# Nanobody variants against a helix-turn-helix regulator

The target is a helix-turn-helix transcriptional regulator from Paenibacillaceae, possibly a single domain of it.

Target sequence: MLSKLRQLRLQKGISQTYISKRLGFKHPSGYANIEMGRNRLSFEDAVIVADILGVEVSELQEDKVFFEQKLHVESKTSA

Starting nanobody: DVQLVESGGGLVQPGGSLRLSCAASGFTSSIIMMGWFRQAPGKEREFIGAIIVRSGSTYYAISERGRFTISRDNSKNTLYLQMNSLRPEDTAVYYCAAIARGIDRGSRYNGFDYWGQGTLVTVSS

Co-folded model of the target and the binder:
């Protein structure tokens, strides 16, 4: 179970059903299976979930959350 | 409703450099991430990298080895892809894509909501 992800969601009062719909799943179990660690969270889905929860994508990192490709993080402080 | 238009493609010599641009218009305040993909003839569309709008953090596909740099304008409406040390294998149509808030995602396409038409990059002598 991905406890950090569940904790953040519960703190915000957001249902698994809402996140499932936002990610494009037809059934609420789509996101629930991700929180249970049964399915992987893709990078693009992680970005959407982080936005919903008001956190950085890096805050969703647990060994079991991340996806098929290794993330390279490069912060930009200027522009 | 967001529109994305790529530009800057063209013919370039091996070893050369090229900067692609992606102009966003419409409900640009809804965009949470912008990214680049490419598709070479006969191959599947390939993720290059993306930038998170809120933080400015960039993420690259592990296959990218530092020749490409993604950035975004201070105006926050234009995404760039700086490509250096170009090789013939980089020949492809390059696509800009975006993820936005509040979109019905019943029919997701590679996980992104909006796509440009693409700009062709040809690396040849």
């Amino acid at each position: 179970m991905l406890s950090k992800l569940r904790q953040l969601r519960l703190q915000k009062g957001i249902s698994q059903t809402y996140i499932s719909k936002r990610l494009g799943f037809k059934h609420p179990s789509g996101y629930a299976n991700i929180e249970m660690g049964r399915n992987r969270l893709s990078f693009e889905d992680a970005v959407i979930v982080a936005d919903i929860l008001g956190v950085e994508v890096s805050e969703l990192q647990e060994d079991k959350v991340f996806f098929e490709q290794k993330l390279h993080v490069e912060s930009k402080t200027s522009a | 409703d967001v529109q994305l238009v790529e530009s800057g493609g063209g013919l370039v010599q091996p070893g050369g450099s090229l900067r692609l641009s992606c102009a966003a218009s419409g409900f640009t305040s809804s965009i949470i991430m912008m990214g680049w993909f490419r598709q070479a003839p006969g191959k599947e569309r390939e993720f290059i990298g993306a930038i998170i709008v809120r933080s400015g953090s960039t993420y690259y596909a592990i296959s990218e080895r530092g020749r490409f740099t993604i950035s975004r304008d201070n105006s926050k409406n234009t995404l760039y892809l700086q490509m250096n040390s170009l090789r013939p294998e980089d020949t492809a149509v390059y696509y800009c894509a975006a993820i936005a808030r509040g979109i019905d995602r019943g029919s997701r396409y590679n996980g992104f909501d909006y796509w440009g038409q693409g700009t062709l990059v040809t690396v040849s002598s």

All structures and effects on binding are computed, not measured. Residues are numbered sequentially along each chain, without an antibody numbering scheme.

The starting design sits against a largely helical surface. Its Ile32 and Met33 (CDR1), Ile52 and Tyr59 (CDR2), and Ile99 (CDR3) together cover target Phe43, Val47 and Ile48. Around this hydrophobic patch, binder Arg54, Arg101 and Arg108 form salt bridges with target Glu56, Asp51 and Asp45, respectively. Each variant is built on the current lead, initially this design.

## 1. I32H/S55H/R105Q

I32H/S55H/R105Q is predicted to weaken binding greatly. In the current lead, Ile32 lies against target Val47, Ile48 and Asp51, while Ser55 and Arg105 hydrogen-bond to target Glu56 and the Arg22 backbone, respectively. The variant cannot be placed reliably, and any of the three changes could be responsible.

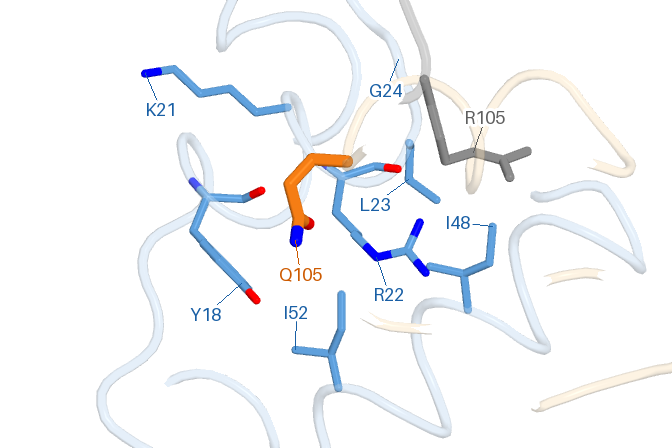
R105Q near target Arg22, Leu23 and Ile48, overlaid on the earlier pose, with the old side chain gray, the new one orange and target residues blue. Throughout, dashed lines are the polar contacts of just the one model drawn; only those that persist from model to model count as bonds in the text.

## 2. I32R

I32R alone gives a far poorer predicted binder. No dependable pose emerges, but a long, charged arginine probably suits target Val47 and Ile48 less well than the compact, hydrophobic isoleucine, even with the target's acidic Asp51 nearby.

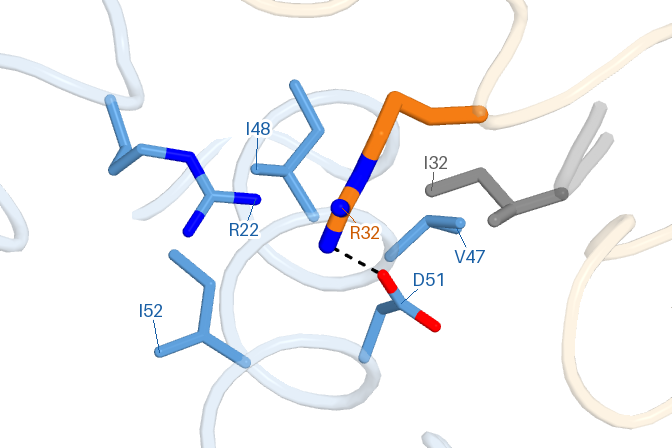
I32R beside target Val47, Ile48 and Asp51.

## 3. R54A/T58Y/R101E

R54A/T58Y/R101E is expected to be a much weaker binder. Its placement is uncertain, but alanine cannot keep the salt bridge to target Glu56, and glutamate would face target Asp51 with a like charge. Binder Thr58 only grazes target Glu74 and Lys76, so the arginine changes are the likelier causes.

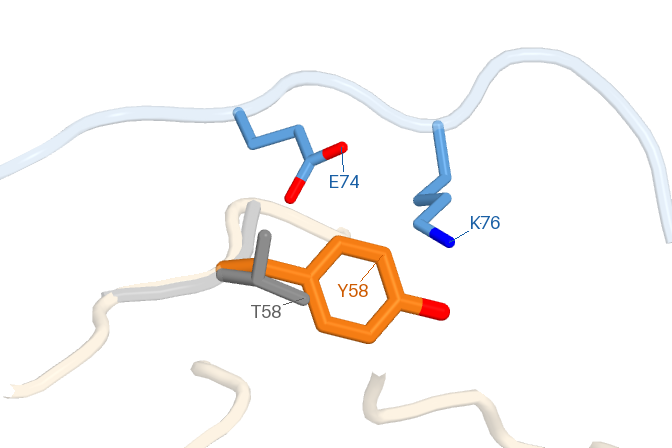
T58Y near target Glu74 and Lys76, overlaid on the earlier pose.

## 4. T58P/G111I

T58P/G111I is predicted to strengthen binding and becomes the current lead. Where binder Gly111 scarcely reaches target Glu44, isoleucine rests against both Glu44 and Ile48. Binder Pro58 makes no consistent contact.

The pose shifts: binder Ile52 gains target Phe43 and Val57, and binder Asp104 forms a salt bridge with target Arg22. Losses include binder Ser55's hydrogen bond to target Glu56. Fuller hydrophobic coverage may explain the gain, though neither change is tested alone.

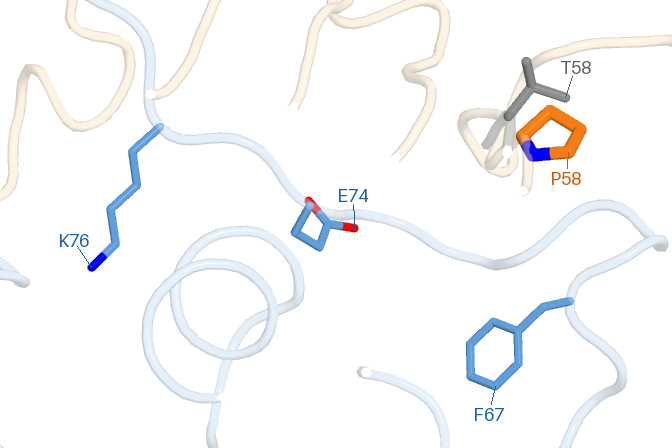
T58P with target Phe67, Glu74 and Lys76.

## 5. R54K/D104K/S107K

With R54K/D104K/S107K, predicted binding weakens sharply. Binder Asp104 pairs with target Arg22 and touches Lys21, so lysine there would bring positive charges together. Lysine at 54 keeps the charge but may not reproduce arginine's bonds to target Glu56 and the Gly54 backbone; binder Ser107 has little contact to lose. Without a trustworthy pose, these explanations remain inferences.

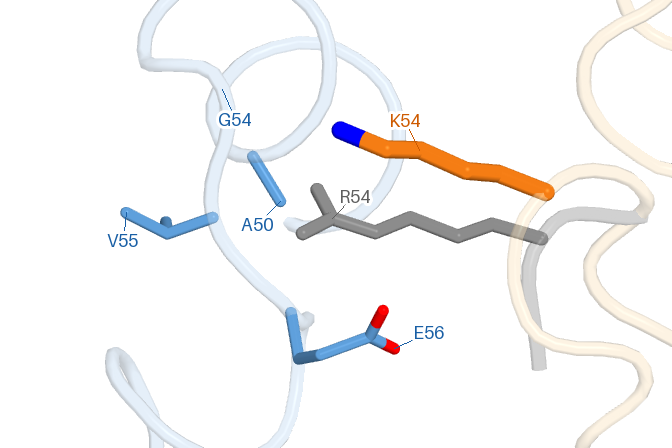
R54K near target Gly54, Val55 and Glu56.

## 6. R108L

R108L makes a far poorer predicted binder. The arginine forms a salt bridge with target Asp45, hydrogen-bonds to the target's Leu23 backbone and lies along its Gly24 and Phe25. Leucine can supply neither polar interaction, a likely reason for the loss, although its own position is unresolved.

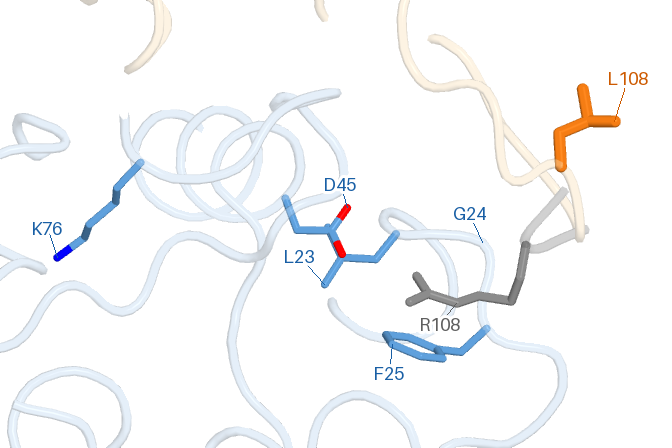
R108L beside target Leu23, Gly24, Phe25 and Asp45.

## 7. R101M

R101M is expected to weaken binding greatly. Binder Arg101 both rests on target Asp51 and pairs with its charge. The variant has no reliable pose, but since methionine keeps a long side chain, the missing charged tip is probably what matters.

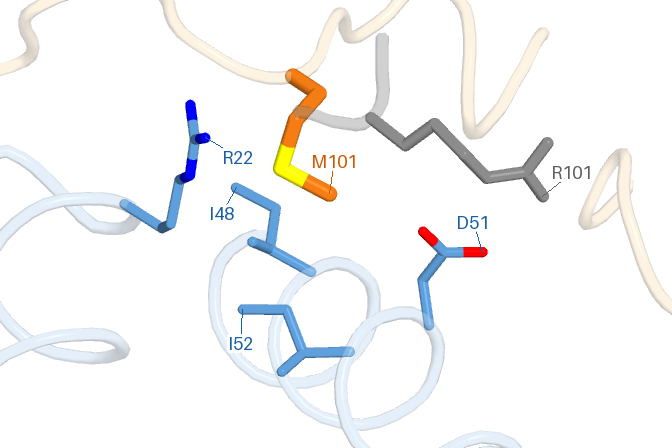
R101M near target Arg22, Ile48 and Asp51.

## 8. M33V/R101N

A much weaker binder is predicted for M33V/R101N. Valine may be too short to match binder Met33's reach to target Phe43 and Val47, and asparagine cannot form the salt bridge to target Asp51. The new contacts are uncertain, and losing Arg101 could account for the result without any harm from valine.

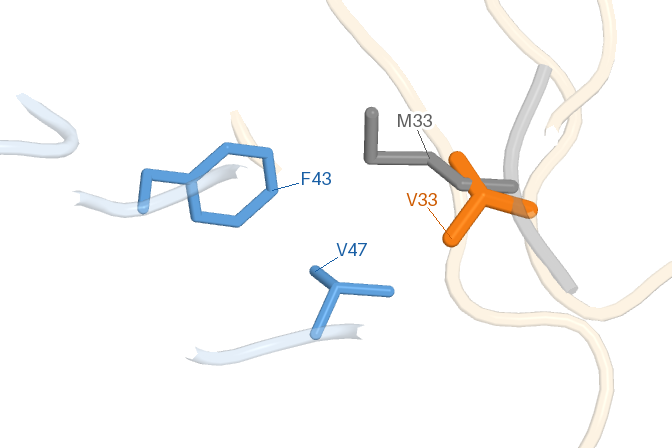
M33V beside target Phe43 and Val47.

## 9. R105N/N110D

R105N/N110D is a far poorer predicted binder. Binder Arg105 hydrogen-bonds to the target backbone at Lys21 and Arg22 and touches target Ile48, whereas binder Asn110 has no lasting contact. The variant cannot be positioned with confidence; shorter reach at 105 is a plausible cause, but the added charge at 110 may contribute.

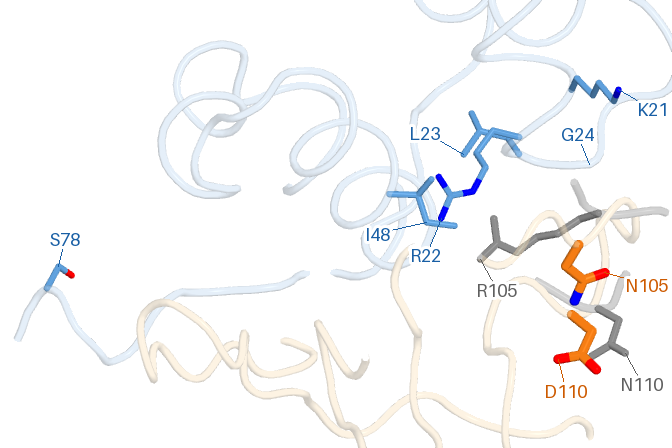
R105N and N110D with target Lys21, Arg22, Ile48 and Ser78.

## 10. R54K/I111W

For R54K/I111W, the prediction is much weaker binding. Tryptophan may be too bulky where binder Ile111 meets target Glu44 and Ile48, though no dependable pose confirms this. R54K, which alters the partner of target Glu56, also appears in variant 5 and could contribute to both losses.

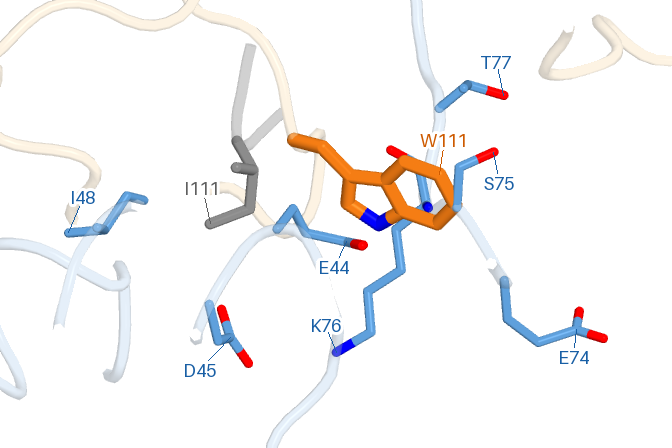
I111W near target Glu44, Asp45 and Ile48, overlaid on the earlier pose.

## 11. I99L/G102N/I111P

I99L/G102N/I111P is predicted to weaken binding. Leucine at 99 adds target Val47 to its Ile48 contact, proline at 111 keeps target Glu44 but loses Ile48, and binder position 102 still only brushes target Arg22. The pose shifts, taking binder Ile32 off target Ile48 and breaking binder Asp104's salt bridge to target Arg22. These indirect losses may outweigh the new packing.

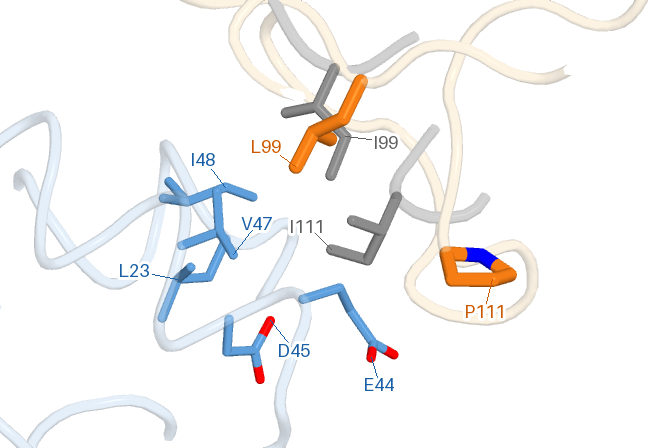
I111P and I99L beside target Glu44, Val47 and Ile48.

## 12. Y59D/R101L/R108Y

Y59D/R101L/R108Y is expected to be a far weaker binder. It replaces the arginines that pair with target Asp51 and Asp45, and puts a charge where binder Tyr59 covers target Phe43 and Val73. No convincing placement is found, and losing either arginine is already costly in variants 6 and 7.

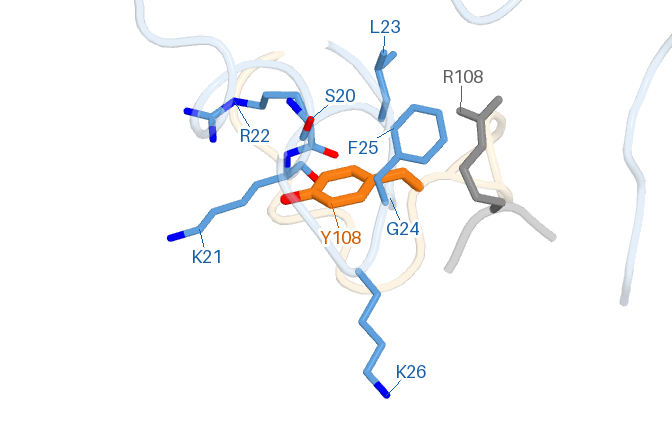
R108Y near target Leu23, Gly24 and Phe25, overlaid on the earlier pose.

## 13. G106D/I111P/F112Y

G106D/I111P/F112Y is a better predicted binder and becomes the current lead, retaining Pro58. Binder Phe112 has no stable contact, but tyrosine, with its added hydroxyl, hydrogen-bonds to target Glu44 and lies against it. Binder Ile99 also regains contact with that glutamate. Pro111 again keeps target Glu44 while losing Ile48, and Asp106, like the glycine before it, only skims target Gly24.

The new hydrogen bond is an appealing explanation, but it is not isolated. I111P appears in both a loss and a gain, so its own effect is unclear.

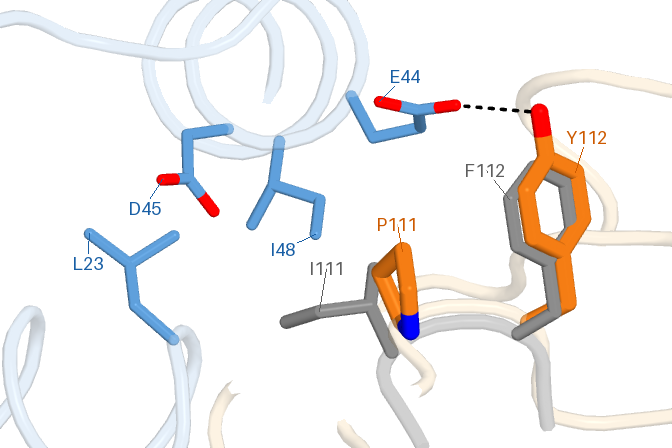
I111P and F112Y with target Glu44, Asp45 and Ile48.

## 14. I99N/D104Y

Binding is predicted to weaken with I99N/D104Y. Binder Asp104 only lightly touches the target in the current lead, and tyrosine gains packing against target Tyr18 and Arg22. However, binder Asn99 loses target Glu44 and sets a polar group against Ile48. Binder Arg105 also trades its hydrogen bonds to the target backbone and its Ile48 contact for a salt bridge with target Asp45. The gains apparently do not repay the losses.

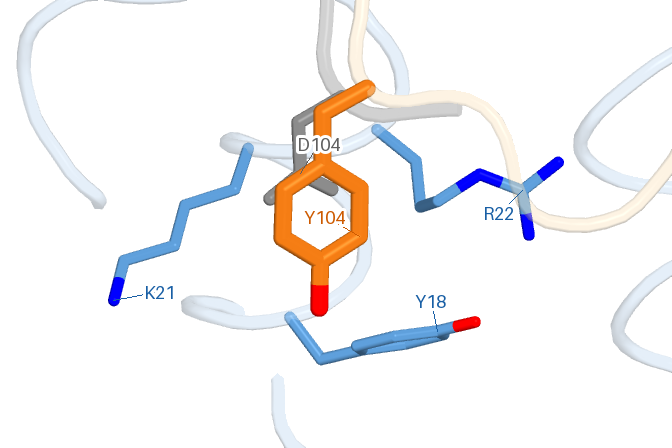
D104Y beside target Tyr18, Lys21 and Arg22.

## 15. M33L

M33L is expected to strengthen binding and is carried into the current lead. Leucine touches target Phe43 and Val47 just as methionine does, while binder Arg54 loses its hydrogen bond to the target's Gly54 backbone and binder Arg105 leaves target Ile48. The contacts do not explain the gain; perhaps the less flexible leucine fits this patch better.

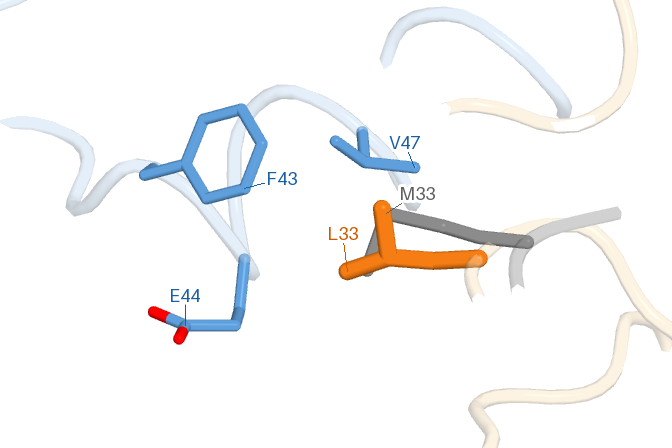
M33L near target Phe43, Glu44 and Val47.

## 16. I32L/P58T/D106G

I32L/P58T/D106G yields a poorer predicted binder. Binder Leu32 keeps target Asp51 but loses Val47 and Ile48, suggesting that branching matters here. Restoring binder Thr58 gives up packing against target Glu74, and Gly106 loses only a marginal contact. Binder Arg105's hydrogen bonds to the target backbone also vanish, although binder Phe47 and Tyr59 gain target Leu71 and Gln61, respectively. The loss cannot be assigned to one change.

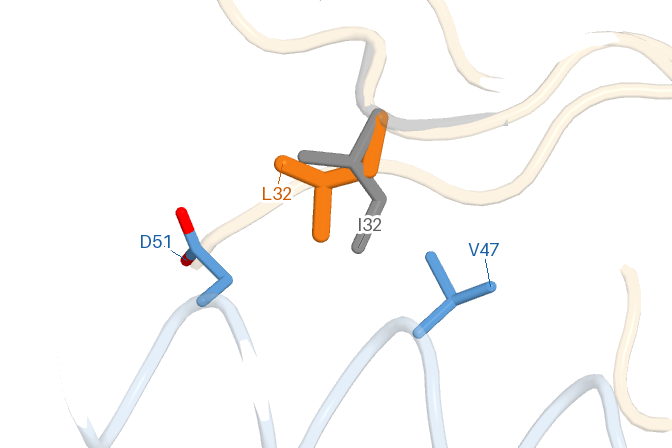
I32L beside target Val47 and Asp51, with the previous binder overlaid on the new pose.

## The best design and what the target favors

Variant 15 is the best of the series, differing from the start by M33L/T58P/G106D/G111P/F112Y. It is a far better predicted binder than the starting design, with moderate confidence in its modelled interface.

Final sequence: DVQLVESGGGLVQPGGSLRLSCAASGFTSSIILMGWFRQAPGKEREFIGAIIVRSGSPYYAISERGRFTISRDNSKNTLYLQMNSLRPEDTAVYYCAAIARGIDRDSRYNPYDYWGQGTLVTVSS

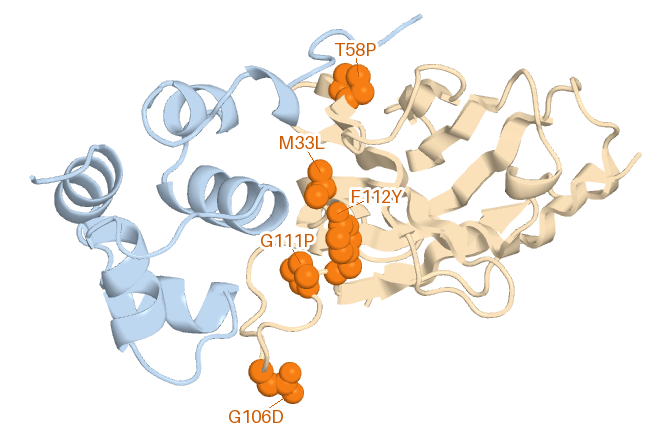
The final complex, with the target pale blue, the binder pale orange and side chains that differ from the start as orange spheres.

The predictions favor hydrophobic cover for target Phe43, Val47 and Ile48, supplied by binder Ile32, Leu33, Ile52, Tyr59 and Ile99. Single changes support leucine over methionine at 33 and isoleucine over arginine at 32.

Around that patch, they favor complementary charges, most clearly binder Arg101 against target Asp51 and binder Arg108 against target Asp45. Binder Arg54 and Asp104 pair with target Glu56 and Arg22, binder Arg105 holds the target backbone, and binder Pro111 and Tyr112 meet target Glu44, though support for these comes only from combined changes.

Above all, the predictions argue against removing Arg101 or Arg108, or placing arginine at 32. More tentatively, they discourage polar replacements over the hydrophobic patch, positive charge at binder position 104 and a very bulky side chain at 111.